The starting design was an antibody Fv set against a Cro/C1-type HTH DNA-binding domain-containing protein from Flavobacterium.

Target: MQSELDNIKETLTERIRILFMEQHNGNKLQFAKKVGCDEKTLRLVFDKNQGMTMNLFFKIAHALKVEPSELIKDLKIDFENDI

Starting design: VH: QVQLVQSGAEVRKPGASVKVSCKASGDIGRTGSISWVRQAPGQGLEWMGSIVPSFGSTAYAQKFQGRVTITADESTSTAYMELSSLRSEDTAIYYCARADPKSFAFDSWGKGTLVTVSS VL: DIQMTQSPSTLSASIGDRVTITCRASEGVENYLAWYQQKPGKAPKLLIYKASNLESGAPSRFSGSGSGTDFTLTISSLQPDDFATYYCQQGGFLPFTFGGGTKLEIK

Co-folded model of the target and the binder:
Amino acid sequence: MQSELDNIKETLTERIRILFMEQHNGNKLQFAKKVGCDEKTLRLVFDKNQGMTMNLFFKIAHALKVEPSELIKDLKIDFENDI
Amino acid sequence: QVQLVQSGAEVRKPGASVKVSCKASGDIGRTGSISWVRQAPGQGLEWMGSIVPSFGSTAYAQKFQGRVTITADESTSTAYMELSSLRSEDTAIYYCARADPKSFAFDSWGKGTLVTVSS
Amino acid sequence: DIQMTQSPSTLSASIGDRVTITCRASEGVENYLAWYQQKPGKAPKLLIYKASNLESGAPSRFSGSGSGTDFTLTISSLQPDDFATYYCQQGGFLPFTFGGGTKLEIK
Repeated sequence: MQSELDNIKETLTERIRILFMEQHNGNKLQFAKKVGCDEKTLRLVFDKNQGMTMNLFFKIAHALKVEPSELIKDLKIDFENDI
Repeated sequence: QVQLVQSGAEVRKPGASVKVSCKASGDIGRTGSISWVRQAPGQGLEWMGSIVPSFGSTAYAQKFQGRVTITADESTSTAYMELSSLRSEDTAIYYCARADPKSFAFDSWGKGTLVTVSS
Repeated sequence: DIQMTQSPSTLSASIGDRVTITCRASEGVENYLAWYQQKPGKAPKLLIYKASNLESGAPSRFSGSGSGTDFTLTISSLQPDDFATYYCQQGGFLPFTFGGGTKLEIK
């Protein structure tokens, strides 16, 4: 169950990283300023698969100019497994 | 393991366009990003651009801006690269490759498509 | 654009030799550095990602080191299958850029 949750977080993070690269050319400092967080927070999310708060998630979606629903589209939870 | 299958070799005259396909195993929308990298005969590797198929977003190297168009069709699991206003210098092998979203290393490559531009 | 300078451009070595190839970025790319092996008529094959991580299926005699601007690929004991051209690539910034290549030849 924990590995399934880690896969969901990883997929969301991968979507965010790709859009970040295309819009900000790899400049984490610039992106962090637009999101309204510090660069260390982005590194923990991107490199350590650290979860993000709903508030941070919405700030990231806003900074990327993408609807939050599109970032989480088709992420599936297997309801037959415990977390 | 993403498998990438490219279309066959192409010959074109200067000024024409060429469109190369890259079919991904499984769902291309779940592969992250697909990039196009070319290699002229006896030369090194040159990144041309990429697409994120699930969002349709693209990035292009400035050298190719205005001449290259990268698209994807999720229903056929296929990405495309179209290069216009061809010149002899565009003779190269054109690879599609998957960029790993954690490292941006290219961990899967197509076999390449030779495009020859000659008069 | 970040320029990737590889050296040497050509390297002659014997089976069993320890081989070192270097790659220098014109600006810091953290650890977003990959190494590829390419044989004639074939697509490049990923060997090392994030500067020092061995790709699954790559031989353990390959290792990578470095961060920022200076990177090294090492082959601890050269085998016949290792004669190829090697490329570095930075993935820290767009456009992604490659080194000019190092052709490793049998002495």

All structures and binding effects were computed, not measured, and may be mistaken. Numbering runs sequentially along each chain; residues marked heavy or light are the binder's, and the rest are the target's.

The Fv sat along a target helix, with heavy Ser33, Val52 and Pro101 against Ile18, and heavy Phe104, light Leu94 and light Phe96 around Met21. Salt bridges joined heavy Lys102 to Glu10 and light Glu30 to Lys28. Each round modified the template, the best design so far.

Round 1 changed heavy Pro101 to Leu (CDR-H3) and light Leu94 to Lys (CDR-L3), for a predicted loss. The proline had rested on Glu14 and Ile18, its backbone hydrogen-bonded to Arg17, and the leucine on Met21 and Asn25. The variant had no reliable pose, but removing proline's ring may have loosened the loop.

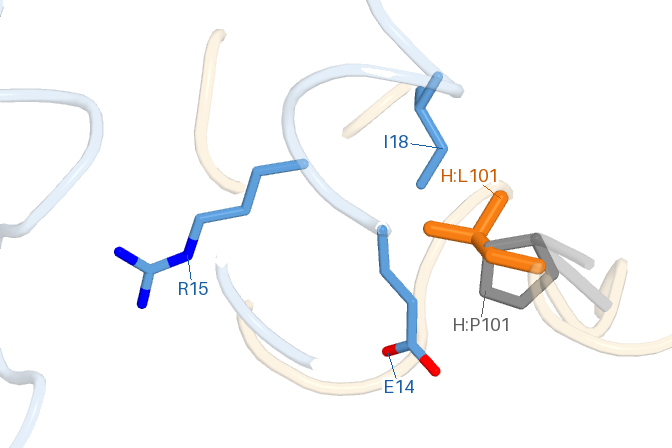
Heavy Pro101 to Leu, overlaid on the template's pose near Glu14, Arg15 and Ile18, with the old side chain gray, the new orange and target residues blue. Throughout, dashed lines are the polar contacts of just the one model drawn; the text counts only contacts that most of the models share.

Round 2, heavy Ser50 to Gly and Phe55 to Tyr in CDR-H2, gave a predicted loss. Ser50 had grazed Glu22, while Phe55 lay against Leu19, Val66, Glu70 and Leu71. A hydroxyl might suit that largely hydrophobic patch poorly, though the new placement was uncertain.

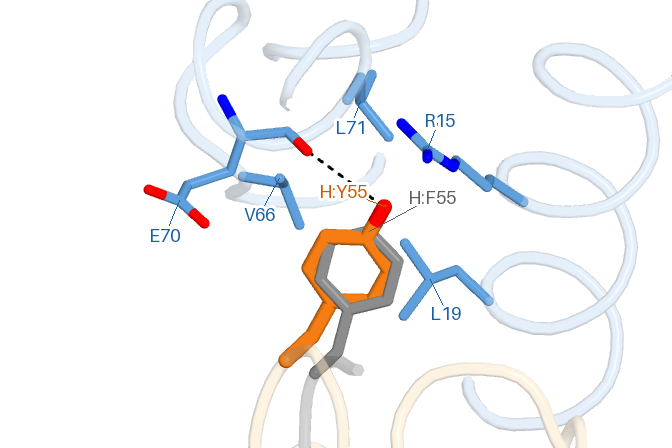
Heavy Phe55 to Tyr near Leu19, Val66, Glu70 and Leu71.

In round 3, light Tyr32 to Ile (CDR-L1) and Leu94 to Trp brought a predicted loss. Isoleucine could not reproduce tyrosine's hydrogen bond to Lys28, and tryptophan may have crowded Met21 and Asn25. No dependable pose emerged.

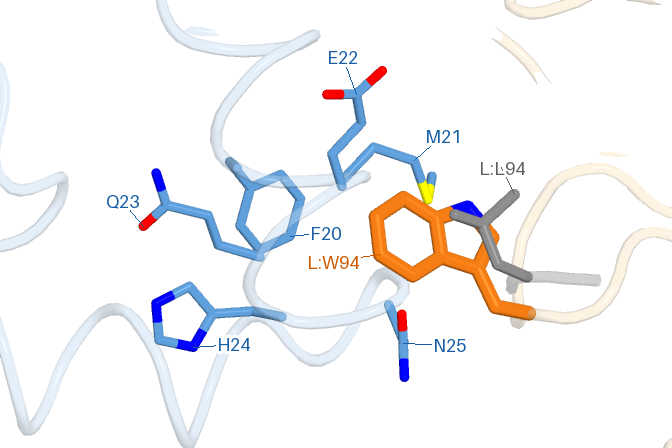
Light Leu94 to Trp, overlaid on the template's pose beside Met21, Glu22 and Asn25.

Round 4 combined heavy Ile51 to Tyr, Phe55 to Leu and Ser57 to Phe in CDR-H2 with heavy Pro101 to Thr. The result was a predicted loss, with the pose unresolved. Two residues that had only brushed the target near Glu22 became bulky aromatics, while the ring covering Leu19 disappeared.

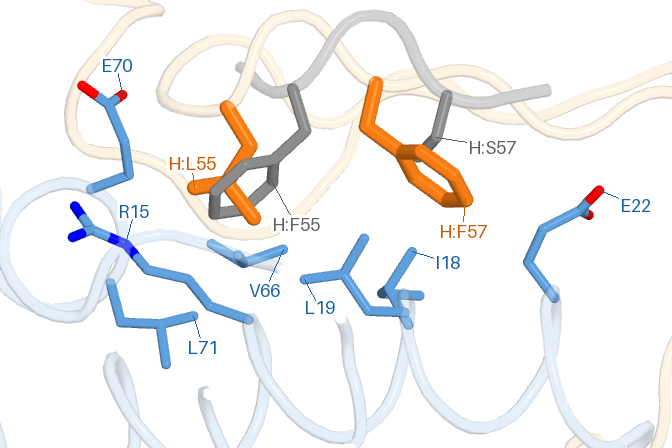
Heavy Phe55 to Leu and Ser57 to Phe near Leu19, Glu22 and Leu71.

Round 5 took heavy Val52 to Tyr (CDR-H2), Pro101 to Gly and Phe104 to Trp (CDR-H3), plus light Phe93 to Pro (CDR-L3), and registered a predicted loss. These positions had covered Ile18, Arg17, Met21 and Gly26. Without a trustworthy pose, added bulk and altered loop flexibility both remained possible causes.

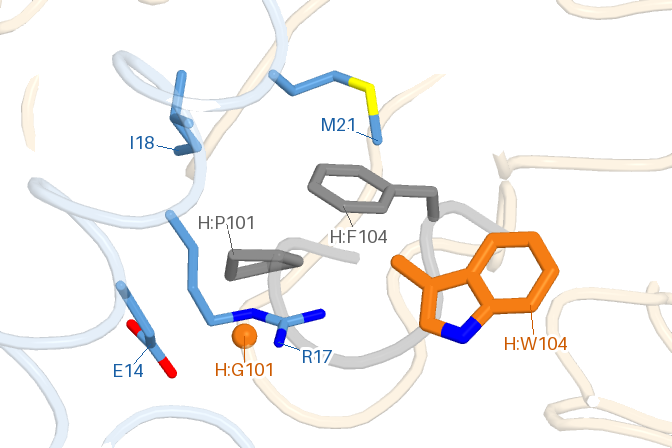
Heavy Pro101 to Gly and Phe104 to Trp, overlaid on the template's pose at Glu14, Arg17, Ile18 and Met21.

Heavy Ser50 to Arg with light Leu94 to Val made round 6 a predicted loss. Arginine could in principle pair with Glu22, but perhaps lacked room where serine had sat, and valine offered less reach toward Met21. The pose was too uncertain to tell.

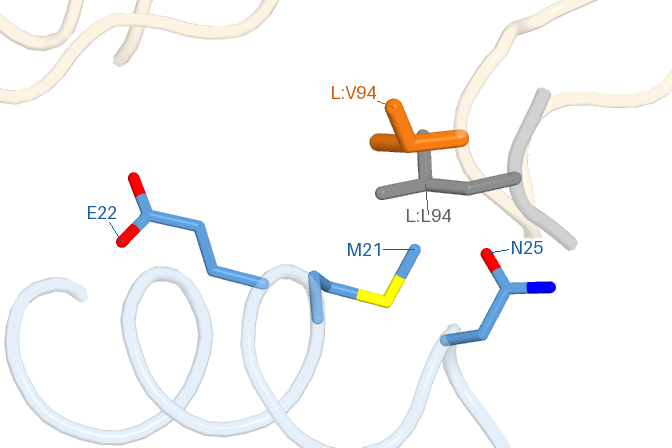
Light Leu94 to Val beside Met21, Glu22 and Asn25.

For round 7, heavy Ser57 to Asn, Pro101 to Leu and Phe104 to Leu joined light Leu94 to Lys, yielding a predicted loss. The flat ring against Arg17 and Met21 was removed along with the proline, and the Fv could not be placed reliably.

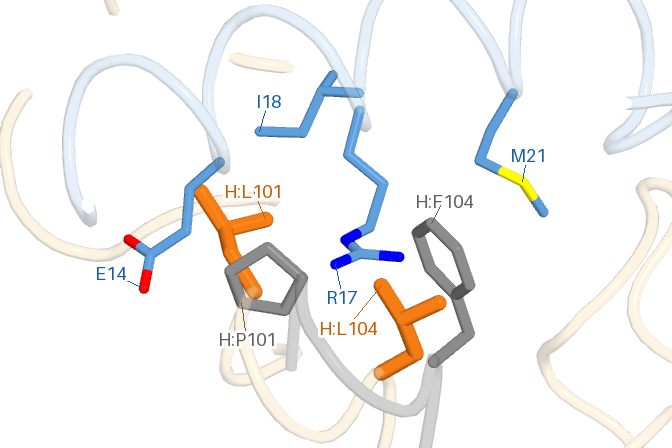
Heavy Pro101 to Leu and Phe104 to Leu near Arg17, Ile18 and Met21.

Round 8 paired heavy Val52 to Ile with Pro101 to Leu, another predicted loss without a settled pose. Both substitutions enlarged hydrophobic side chains touching Ile18, which suggested little spare room there.

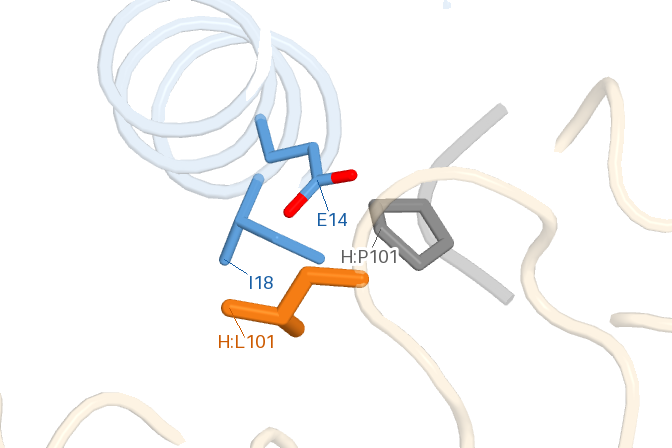
Heavy Pro101 to Leu beside Glu14 and Ile18.

In round 9, heavy Gly32 to Leu (CDR-H1), Asp100 to Ser (CDR-H3) and Pro101 to Leu, with light Leu94 to Lys, produced a predicted loss. Gly32 had skimmed Ile18, and Asp100 had no lasting contact. The binding mode was unclear, though two new leucines may have crowded Ile18.

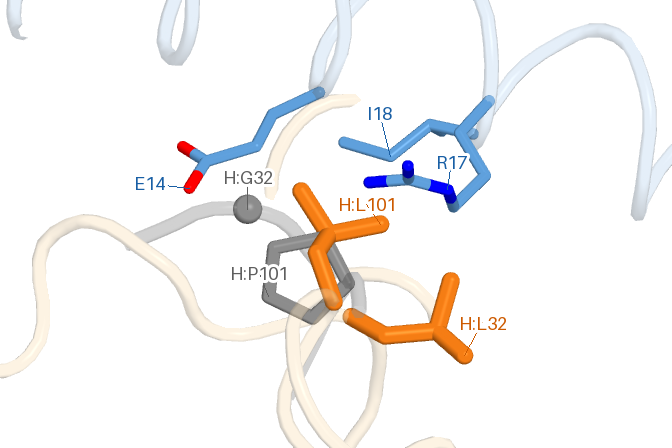
Heavy Pro101 to Leu and Gly32 to Leu near Glu14, Arg17 and Ile18.

Round 10 changed heavy Pro101 to Leu, Lys102 to Tyr and Phe104 to Leu, and light Leu94 to Lys. It came out as a predicted loss, again with no credible pose. Besides reshaping CDR-H3 against Arg17, it removed the charge that had paired with Glu10.

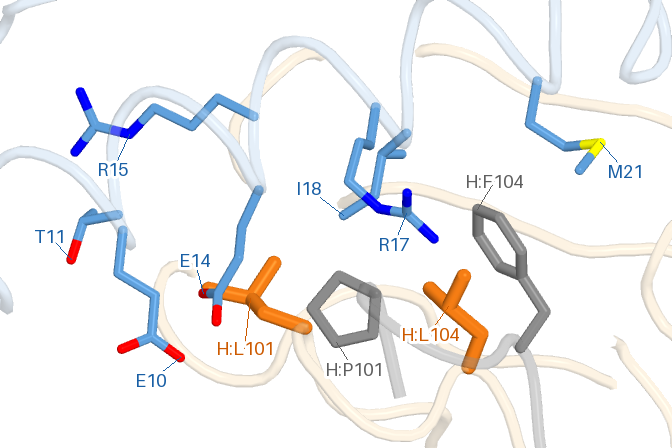
Heavy Pro101 to Leu and Phe104 to Leu, overlaid on the template's pose near Glu14, Arg17 and Met21.

Round 11 tried heavy Val52 to Leu and light Glu30 to Asp (CDR-L1), with a predicted loss. Leucine changed the shape presented to Ile18, and the shorter aspartate may have fallen short of Lys28. No firm pose distinguished these explanations.

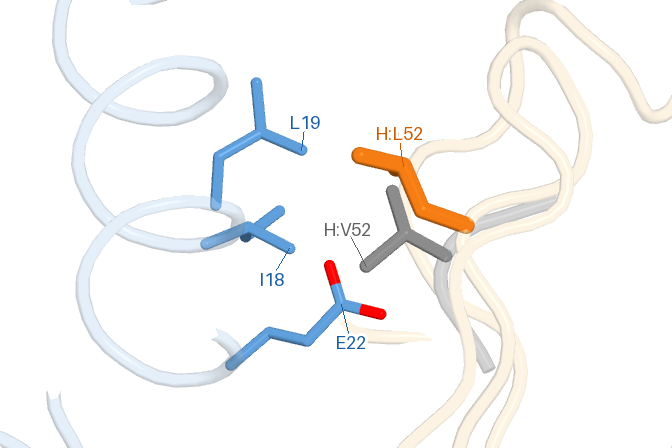
Heavy Val52 to Leu near Ile18, Leu19 and Glu22.

In round 12, heavy Thr31 to Ser and Gly32 to Ser in CDR-H1 gave a predicted gain. Ser31 lay against Glu14, where threonine had made no stable contact, and Ser32 still only grazed Ile18. Neighbouring heavy Arg30 formed a salt bridge with Glu70, despite approaching the positive Arg15 and Lys73. The small serines may have let the loop settle differently. This variant became the template.

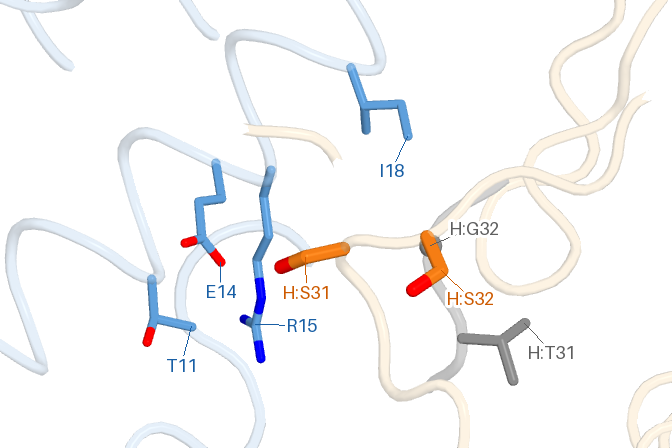
Heavy Thr31 to Ser and Gly32 to Ser near Glu14, Arg15 and Ile18, with the old binder overlaid on the new pose.

Round 13, heavy Ser57 to Asn with light Phe96 to Trp (CDR-L3), returned a predicted gain. Where serine had scarcely reached the helix, the longer asparagine met Leu19 and hydrogen-bonded to Gln23. Tryptophan kept an aromatic face on Met21. Heavy Ser31 also reached Arg15 and heavy Ser33 bonded to Glu22, while heavy Pro101 slipped off Ile18. Both substitutions were carried forward, their separate contributions unknown.

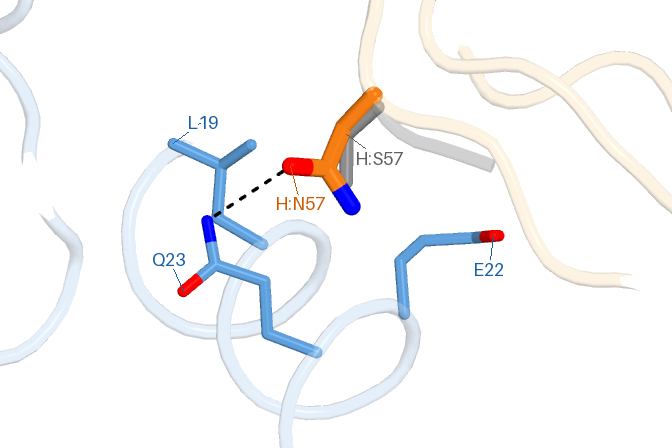
Heavy Ser57 to Asn beside Leu19, Glu22 and Gln23.

Round 14 introduced heavy Gly29 to Pro (CDR-H1) and, in CDR-L3, light Gly92 to Ala, Phe93 to Ser and Leu94 to Lys, for a predicted gain. Light Lys94 kept leucine's packing on Met21 and Asn25 and the backbone bond to Asn25, and added a salt bridge with Glu22. Its earlier losses had all included heavy Pro101 to Leu.

Light Ser93 gave up the Gly26 contact. Light Ala92 stayed marginal and heavy Pro29 made no steady contact, though both might have stiffened their loops. Glu22 exchanged its bond to heavy Ser33 for one to the heavy Ile51 backbone, and heavy Pro101 regained Ile18. All four substitutions entered the template.

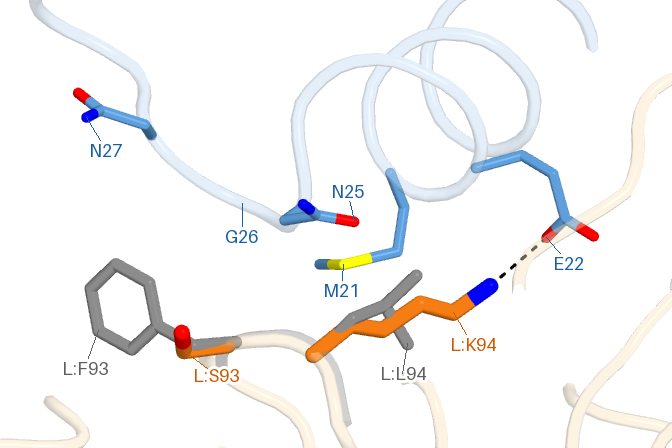
Light Leu94 to Lys and Phe93 to Ser near Met21, Glu22, Asn25 and Gly26.

Heavy Ser31 to Leu, Ser50 to Gly, Phe55 to Tyr and Ala59 to Arg (CDR-H2) led to a large predicted loss in round 15. Tyr55 kept Leu19 and bonded to Gln23 but left Val66, Glu70 and Leu71. Leu31 traded Glu14 for Ile18 and Leu19. Gly50 lost serine's hydrogen bond to Glu22, and Arg59 bonded to that residue's backbone without forming a salt bridge. Heavy Asp100 and light Glu30 came near the like-charged Glu14 and Asp47. The new hydrogen bonds apparently could not compensate.

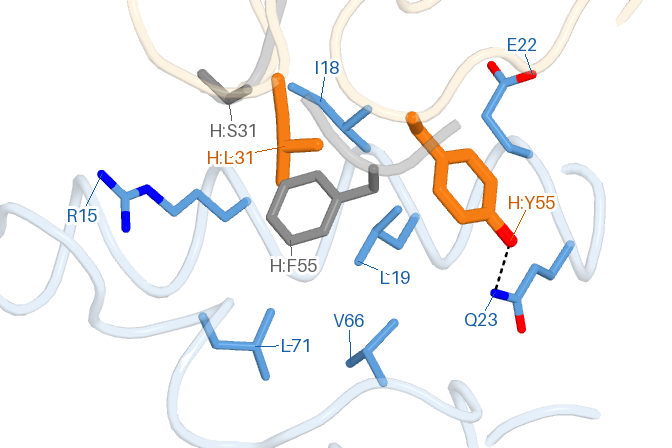
Heavy Phe55 to Tyr and Ser31 to Leu near Arg15, Ile18, Leu19 and Gln23.

Round 16 changed heavy Val52 to Lys and light Lys94 to Gln. The predicted loss was large, and no reliable pose remained. It put a charge where valine had met the hydrophobic Ile18 and removed the one paired with Glu22.

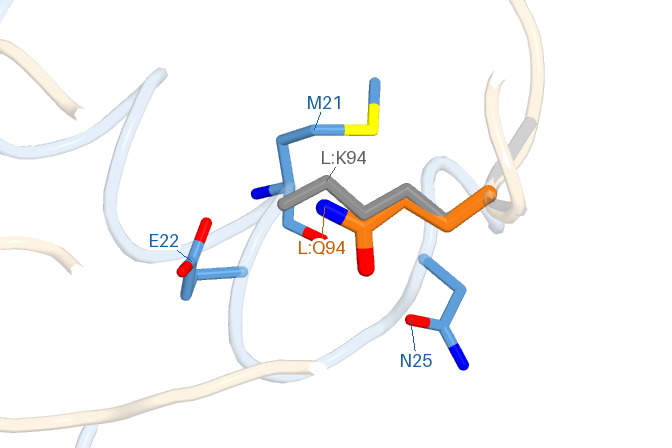
Light Lys94 to Gln, overlaid on the template's pose beside Met21, Glu22 and Asn25.

In round 17, heavy Ser33 to Thr (CDR-H1), Ser50 to Val, Ile51 to Val and Val52 to Ser caused a large predicted loss. All four had contacted Ile18 or Glu22. Valine lacked Ser50's hydroxyl and serine offered less hydrophobic surface than Val52, plausible costs that the uncertain pose could not confirm.

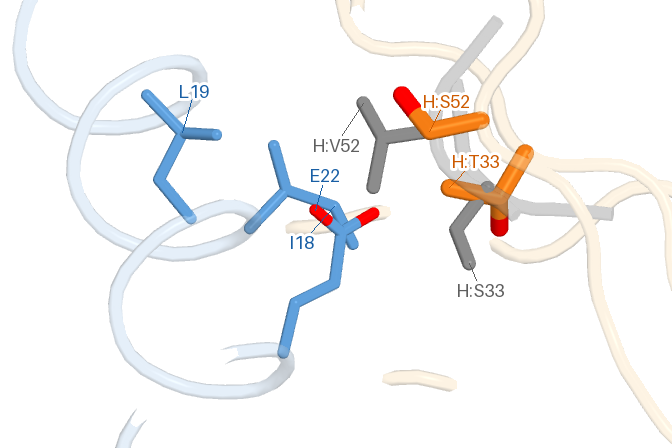
Heavy Val52 to Ser and Ser33 to Thr near Ile18, Leu19 and Glu22.

The round 14 design was the best overall, a large predicted gain over the start, with a confidently modelled interface.

Final design: VH: QVQLVQSGAEVRKPGASVKVSCKASGDIPRSSSISWVRQAPGQGLEWMGSIVPSFGNTAYAQKFQGRVTITADESTSTAYMELSSLRSEDTAIYYCARADPKSFAFDSWGKGTLVTVSS VL: DIQMTQSPSTLSASIGDRVTITCRASEGVENYLAWYQQKPGKAPKLLIYKASNLESGAPSRFSGSGSGTDFTLTISSLQPDDFATYYCQQGASKPWTFGGGTKLEIK

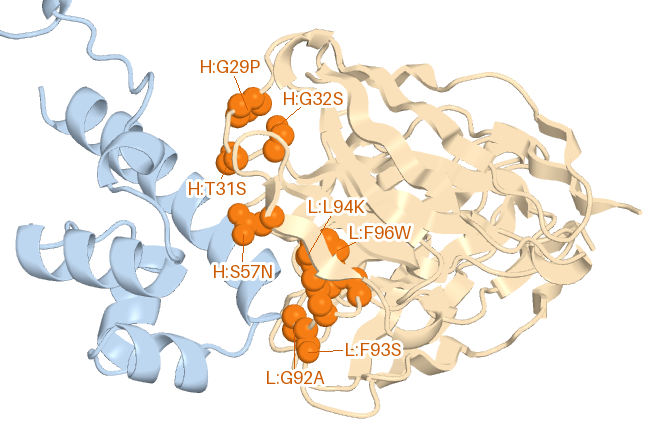
The final complex, with the target pale blue, the binder pale orange and side chains differing from the start as orange spheres.

Because substitutions always came in groups, the preferences at single positions remained inferences. The predictions favored compact residues around the target's Ile18, namely heavy Ser33, Val52 and Pro101. They favored aromatics at heavy 104 and light 96 against Met21, and heavy Phe55 on the Leu19, Val66 and Leu71 patch. Polar partners suited Glu22 and Gln23: heavy Ser50, heavy Asn57 and light Lys94. Small serines at heavy 31 and 32 accompanied the pairing of heavy Arg30 with Glu70, while heavy Lys102 matched Glu10 and Glu14, and light Glu30 matched Lys28 and Arg43. The changes to avoid, on these predictions, were replacing heavy Pro101, Val52, Phe55, Phe104 or Ser50, and putting extra bulk or charge against Ile18.